# Editing a helical minibinder against a MoaF-like domain

A tyrosine lay on a strand of the target, a MoaF-like domain-containing protein from Bacteroidota, offering both an aromatic face and a hydroxyl group. The rest of the site combined nonpolar side chains, glycine-rich loop backbone and scattered acidic residues.

Target sequence: MKNSLTGKTFLADLGAFKSELFFESENSLVFKIVDGGGPGEQGHTEKVQITISQVRPQVYMVAWKEATGATVTHIEDHENGILYSNATLPDGSFYPMKGTIRIL

Starting minibinder, 74 residues: SEEGRRLIREVAEAMSPSARERFLDAVEKVEGGESEQYSVLMVFLYRWAVSKGMTPEEISRLLRRVQRAVEAAQ

Backbone model:
């Protein structure tokens, strides 16, 4: 079943950096780092396979692994525009973050 | 420490002007006790390092060195 995120692009704003999240399909996402890492020319773009679960209306858990081995888990509260993002880096370091999310 | 401050400057100098400003602002906030900014700082640095084509081993080493530099400043 197609979820309400597919086909849309969102801006995840964690402060020092931002990421554009394009939900390409029910199980794939293309992210682009657009601020904090040098937007455009320095921005990393990557397609990842995602697991997405609807926690409640307009609230999704989205998880993926990146080519480096890092993992990311989001709680995306699209009702209130709140993002929780947990990054675990390849060496096991864990970085919980909170920010905002909005549709572009 | 002097070594830590030198590392922070070297990393910042490798960044674009916009990235440098955000990086140094995040470092200052963490050094000033805003511990909630630490995770954002480290992931920001990770994202930057990936964009520069660094290997996972190089990234891990860099992040640990920056972590020590920031912690020593407190």
């Amino acid at each position: 079943m197609k979820n309400s995120l597919t086909g849309k692009t969102f801006l995840a704003d964690l402060g020092a950096f931002k990421s554009e999240l394009f939900f390409e399909s029910e199980n794939s996402l293309v992210f682009k780092i657009v601020d904090g890492g040098g937007p455009g020319e320095q921005g990393h773009t990557e397609k990842v396979q995602i697991t997405i679960s609807q926690v409640r209306p307009q609230v999704y858990m989205v998880a993926w692994k990146e080519a480096t081995g890092a993992t990311v888990t989001h709680i995306e509260d699209h009702e209130n525009g709140i993002l929780y993002s947990n990054a675990t880096l390849p060496d096991g370091s864990f970085y919980p973050m909170k920010g905002t999310i909005r549709i572009l | 420490s002097e070594e830590g401050r030198r590392l922070i400057r070297e990393v910042a100098e490798a960044m674009s002007p916009s990235a440098r400003e955000r990086f140094l602002d995040a470092v200052e906030k963490v050094e000033g006790g805003e511990s909630e900014q630490y995770s954002v700082l480290m992931v920001f640095l990770y994202r930057w390092a990936v964009s520069k084509g660094m290997t996972p081993e190089e990234i891990s080493r860099l992040l640990r060195r920056v972590q020590r530099a920031v912690e020593a400043a407190q």

Nothing was measured: all structures and effects on binding were computed predictions.

At the start, the binder's third helix lay across target Tyr95, Met97 and Phe17. From the flanking helices, binder Arg22 reached target Asp35, and binder Ser60 reached target Asp91. Each design was made from the best design so far and compared with it.

## A19L and V50T

Together, A19L and V50T were predicted to be neutral. In the second helix, binder Leu19 met target Asp35, while binder Arg22 exchanged its salt bridge there for a hydrogen bond to the backbone of target Val34. In the third, Thr50 only grazed target His44, where valine had packed. Gains and losses may have cancelled, and neither edit was kept.

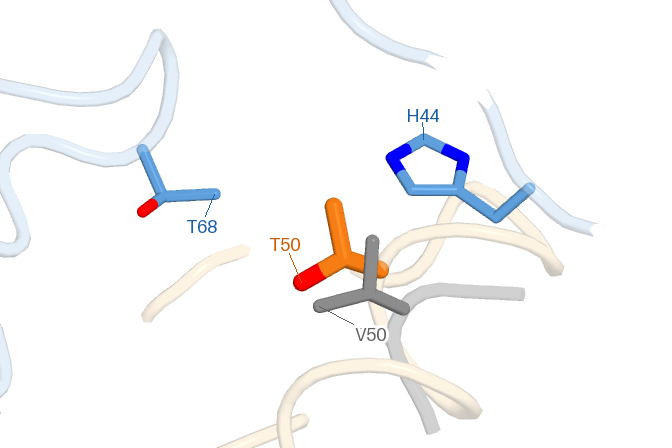
V50T beside target His44 and Thr68, with the old side chain gray, the new one orange and target residues blue. Each close-up shows one of several predicted models, with close polar atoms joined by dashes; the text counts only contacts that most of the models share.

## S51T, L63W and R64Q

The edits S51T, L63W and R64Q were predicted to weaken binding greatly. Binder Thr51 reached target Asp35, and Trp63, in the fourth helix, lay against target Leu89 and Tyr95 and hydrogen-bonded to Asp91. However, binder Ser60 lost its bond to that aspartate, and Gln64 removed a nearby positive charge. Crowding or poorer charge pairing may have outweighed the added contacts.

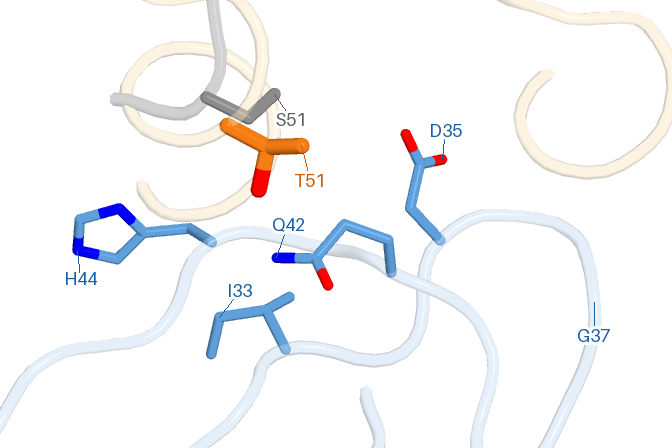
S51T near target Ile33, Asp35 and His44.

## R22D and S39N

With R22D and S39N, the design was predicted to bind worse. Binder Asn39 preserved the serine's contacts, including its hydrogen bond to the backbone of target Pro96. Binder Asp22 put a negative charge beside target Asp35, where arginine had formed a salt bridge. Repulsion was the likelier cause, although the edits were not separated.

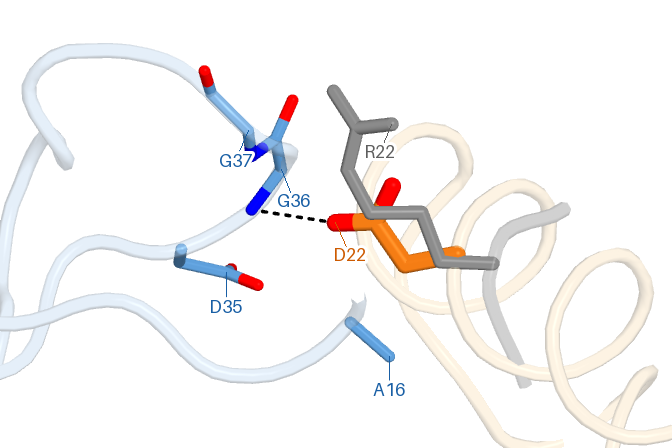
R22D beside target Asp35, Gly36 and Gly37.

## R22Y, S39V and Y46M

Combining R22Y, S39V and Y46M was predicted to be strongly deleterious. These edits removed, respectively, the salt bridge to target Asp35 and the hydrogen bonds to target Pro96 and Thr68. The binder settled in a different orientation, with its Tyr22 against target Gly38 and Pro39. The lost polar links, being directional, may have helped hold the helices in register.

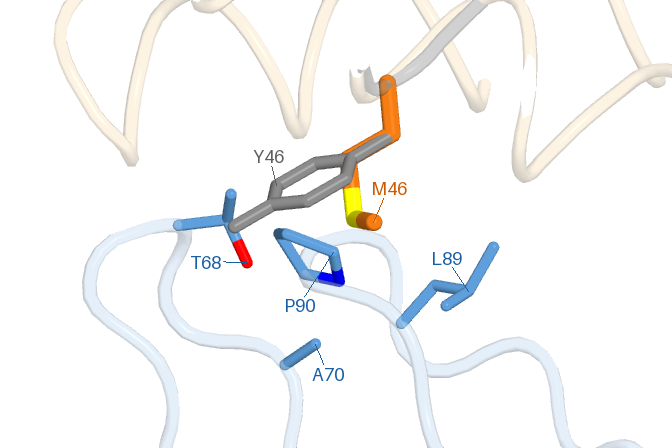
Y46M near target Thr68, Leu89 and Pro90, with the old binder superimposed on the new pose.

## F44Y and Y46D

The pair F44Y and Y46D was predicted to weaken binding. Binder Tyr44 stayed on target Phe17 and hydrogen-bonded to Asp35, but left Ala16. Binder Asp46 still touched target Leu89, without the tyrosine's links to Thr68 and Ala70. A short, charged side chain probably suited that largely nonpolar patch poorly.

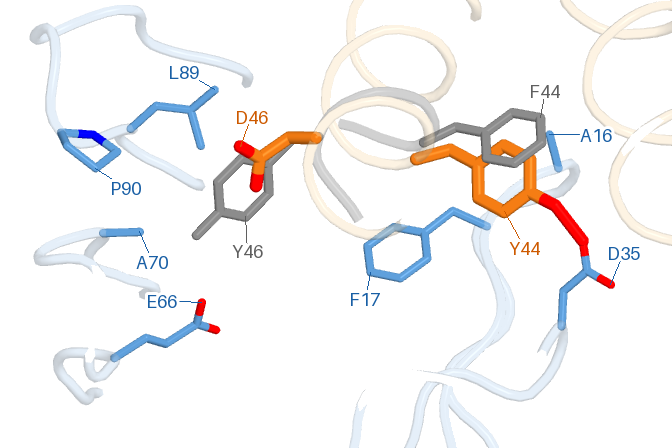
F44Y and Y46D among target Phe17, Asp35, Ala70 and Leu89.

## F44Y, Y46M and P56A

A design carrying F44Y, Y46M and P56A was predicted to bind far worse. It altered both aromatic residues in the middle of the third helix, plus a fourth-helix proline that had brushed target Thr68. The binder could not be placed reliably, so no new contacts explained the result.

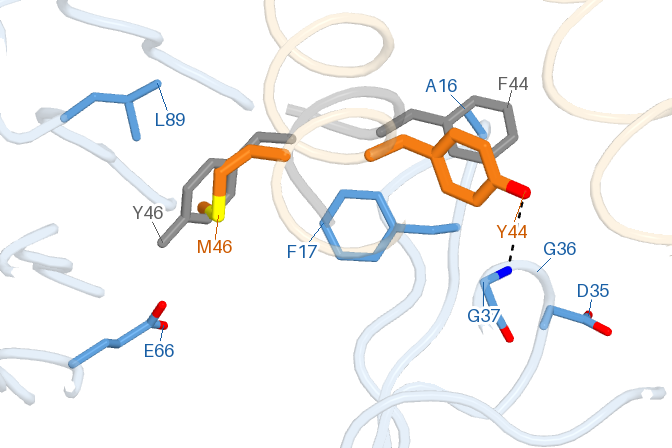
F44Y and Y46M with target Phe17, Asp35, Glu66 and Leu89.

## S16V and F44W

S16V with F44W was predicted to be deleterious. Binder Val16, in a loop, stayed at the fringe of the interface. Binder Trp44 retained contact with target Ala16 and Phe17 and added a hydrogen bond to the backbone of Gly36, but binder Ser60 lost its bond to target Asp91. The larger ring may have disturbed the fit elsewhere.

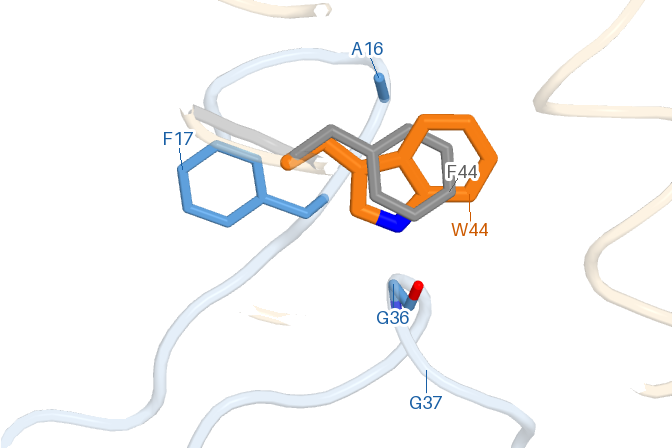
F44W beside target Ala16, Phe17 and Gly36.

## A19V

On its own, A19V was predicted to leave binding about the same. Unlike alanine, binder Val19 rested against target Asp35, but binder Arg22 lost its salt bridge to that residue. As with leucine, a larger side chain here seemed to trade one interaction for another. The edit was not kept.

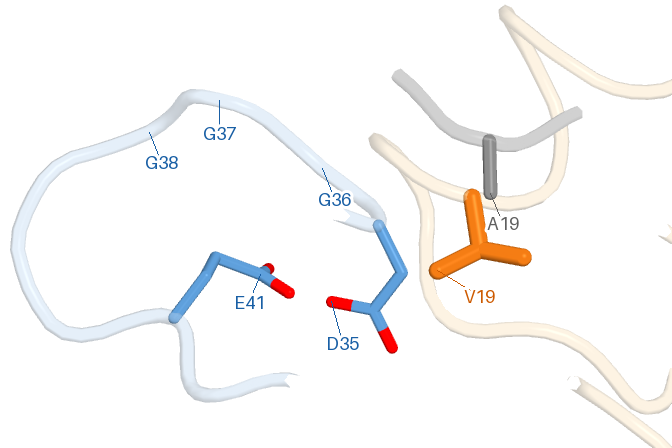
A19V near target Asp35, Gly36 and Glu41.

## F44R

The single edit F44R was predicted to weaken binding. Binder Arg44 hydrogen-bonded to the backbone of target Ala16 but gave up the ring's packing against Ala16 and Phe17, and contacts rearranged elsewhere. A flexible, charged group was apparently a poor substitute on this nonpolar surface.

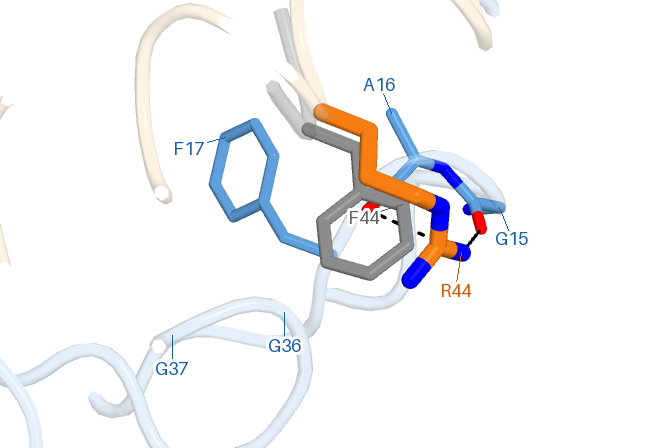
F44R near target Gly15, Ala16 and Phe17.

## S39L

S39L was predicted to be strongly deleterious. Binder Ser39 had fitted against target Tyr95 and Pro96 and bonded to the proline's backbone, which a leucine side chain cannot do. That loss may have contributed, but the modelled placement was too uncertain to interpret.

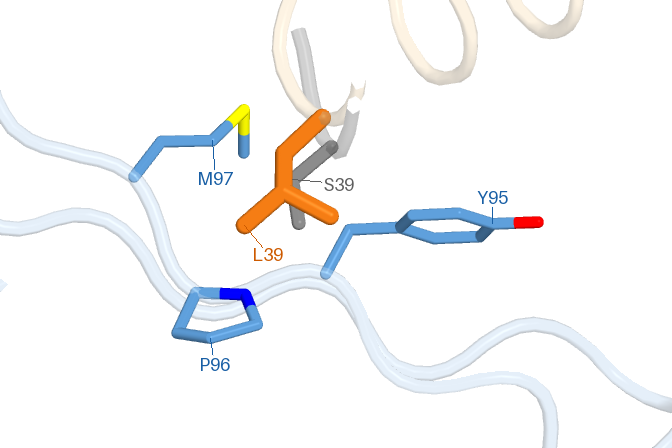
S39L beside target Tyr95, Pro96 and Met97.

## S39F

With S39F, the design was predicted to bind worse. Binder Phe39 still lay against target Tyr95 and Pro96, but the backbone hydrogen bond was gone. Taken with leucine, this suggested that nonpolar bulk could not replace a donor here. The contacts did not explain why leucine fared worse than phenylalanine.

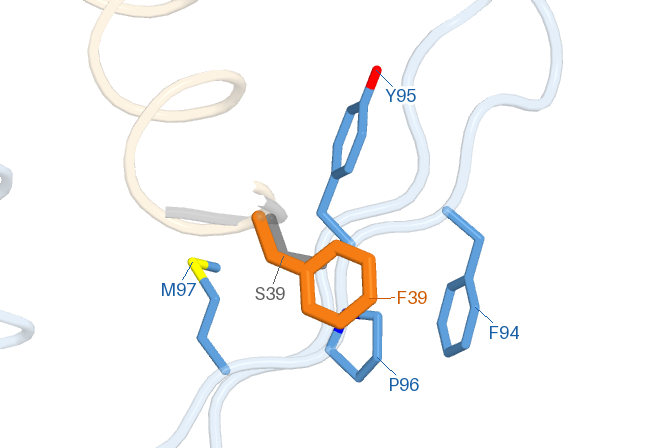
S39F alongside target Phe94, Tyr95, Pro96 and Met97.

## Y38D

The edit Y38D was predicted to be neutral. Binder Tyr38 had only skimmed target Tyr95, and aspartate made no lasting contact. The position probably lay too far outside the interface for its chemistry to matter much, and the edit was set aside.

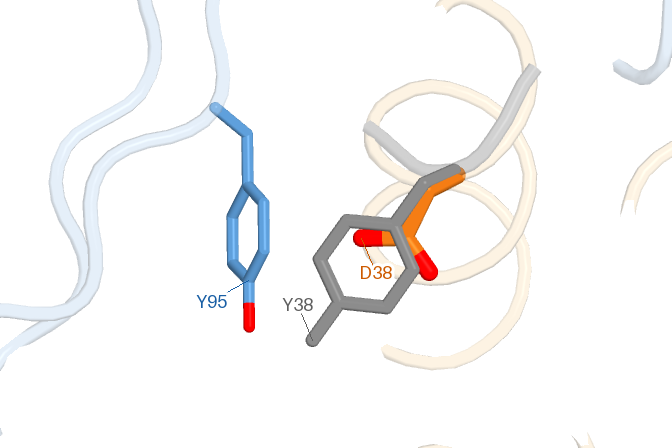
Y38D near target Tyr95.

## A19T, Y46H and R47M

Together, A19T, Y46H and R47M were predicted to weaken binding. The binder shifted, and its Thr19 only brushed target Glu41. Binder His46 kept contact with target Leu89 but lost the bond to Thr68. Binder Met47 lay against target Phe17 and Ile33 without the arginine's salt bridge to Glu66. Nonpolar contact apparently did not make up for the missing polar links.

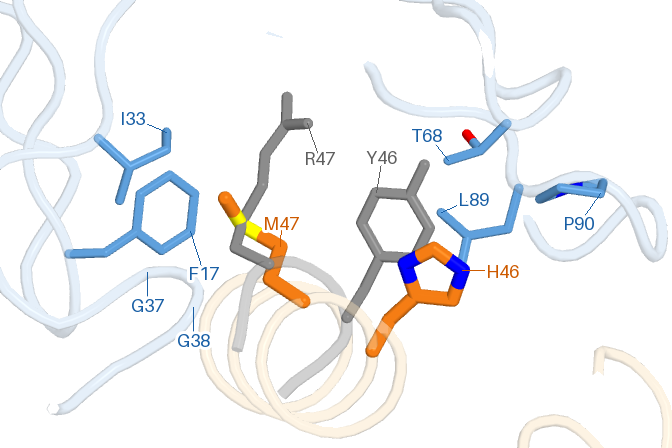
R47M and Y46H among target Phe17, Ile33, Thr68 and Leu89.

## Y46A

Y46A alone was predicted to weaken binding greatly. Binder Tyr46 had covered target Ala70 and Leu89 and hydrogen-bonded to Thr68, whereas alanine scarcely reached Leu89. Binder Val50 also lost contact with target His44. This isolated the tyrosine's importance and suggested that its removal had burdened the earlier combinations too. The starting design remained the best design so far.

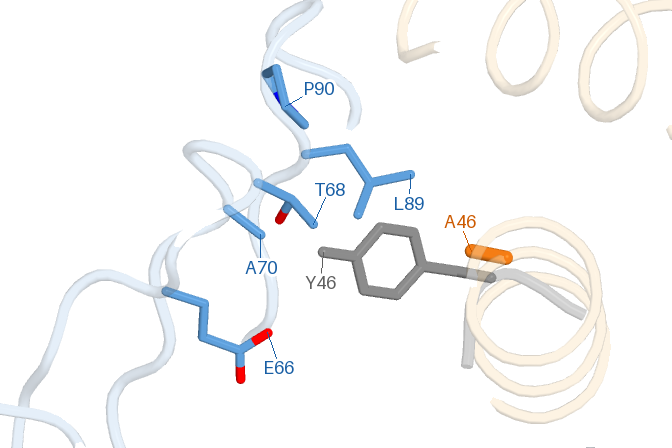
Y46A beside target Thr68, Ala70 and Leu89.

## V40S

The edit V40S was predicted to strengthen binding. Binder Val40 had rested on target Ala16 and Met97. Serine kept those contacts, added target Phe17 and hydrogen-bonded to the backbone of Leu14 and Ala16. A smaller residue probably fitted more easily against this loop, with the hydroxyl a possible further help. V40S was carried forward.

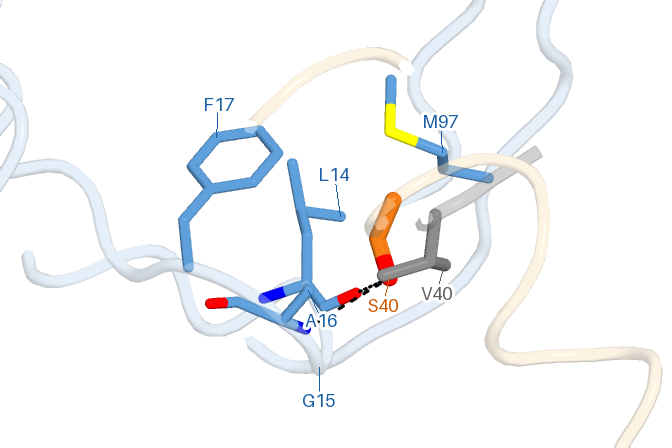
V40S among target Leu14, Ala16, Phe17 and Met97.

## R22Q and R47Y

Added to V40S, the edits R22Q and R47Y were predicted to be beneficial. Binder Gln22 stayed against target Asp35 and bonded to the backbone of Ala16 and Val34, replacing the arginine's backbone bond to Asp35. Binder Tyr47 exchanged a salt bridge with target Glu66 for a hydrogen bond, retained Phe31 and Ile33, and reached His44. Its ring and hydroxyl plausibly matched this mixed surface, but neither edit could be credited alone. Both were kept.

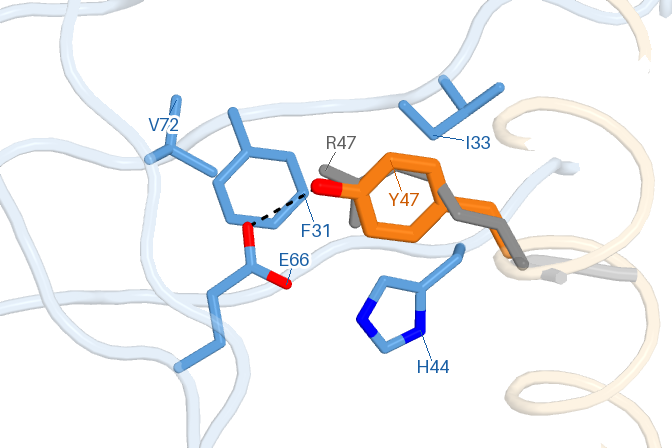
R47Y among target Phe31, Ile33, His44 and Glu66.

## E31I, Q37L and Q67E

With E31I, Q37L and Q67E added, the design was predicted to bind better. Binder position 31 had no stable target contact before or after. In the third helix, Leu37 stayed on target Gly15 but gave up the glutamine's bond to the backbone of Ala16. In the fourth, Glu67 gained a hydrogen bond to target Tyr95, whose hydroxyl can donate to a carboxylate. The source of the benefit was not isolated, and all three edits were carried forward.

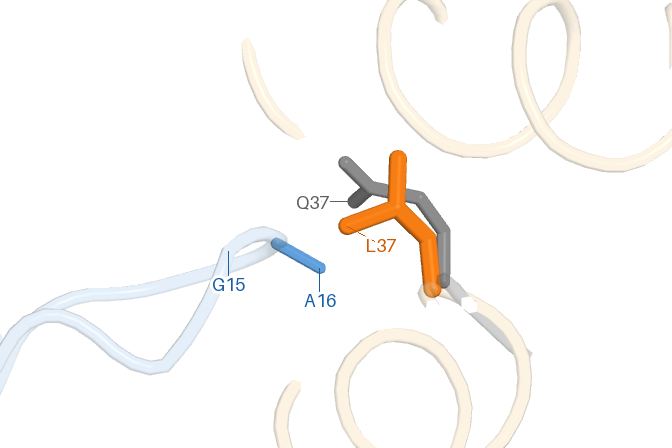
Q37L beside target Gly15 and Ala16.

## Q22N, S40G and L41V

The combination Q22N, S40G and L41V was predicted to make little difference to binding. Binder Asn22 and Gly40 lost their predecessors' hydrogen bonds to the target backbone, while Val41, like leucine, only grazed target Ala16. Binder Glu67 also lost its bond to target Tyr95. The contacts did not explain this tolerance, which hinted that small size mattered more than the hydroxyl at binder position 40. The edits were not kept.

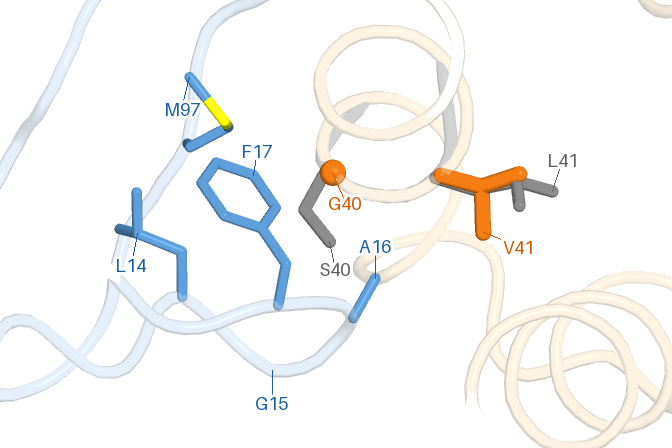
S40G and L41V near target Leu14, Ala16, Phe17 and Met97.

## The resulting design

The best design overall carried R22Q, E31I, Q37L, V40S, R47Y and Q67E. It was predicted to bind far better than the start, and its interface was modelled with confidence.

Final sequence: SEEGRRLIREVAEAMSPSAREQFLDAVEKVIGGESELYSSLMVFLYYWAVSKGMTPEEISRLLRRVERAVEAAQ

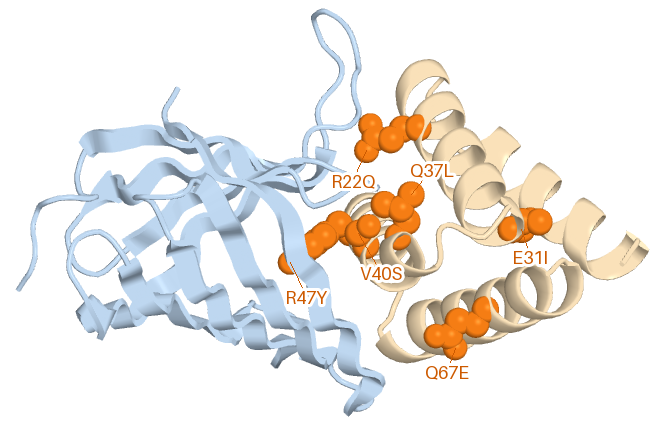
The whole final complex, with the target pale blue, the binder pale orange and side chains that differ from the start as orange spheres.

## What the target wants from a binder

The predictions favored a central helix presenting small residues to the target's backbone and aromatic rings to its nonpolar patches. Single edits gave the clearest support to binder Tyr46 by target Thr68 and Leu89, binder Phe44 on target Phe17, binder Ser39 as a donor to target Pro96, and a small residue at binder position 40. Binder Met42 and Val43 covered target Tyr95 but were never varied.

Support was less direct for binder Tyr47 near target Glu66, binder Gln22 along the target's loops and binder Glu67 at target Tyr95, since each arrived with other edits. Binder positions 19 and 38 tolerated change without predicted gain.

The predictions disfavored nonpolar bulk at binder position 39, arginine at 44, loss of the tyrosine at 46 and, more tentatively, an acidic residue facing target Asp35. Added contacts were not enough in themselves, particularly when they displaced existing ones.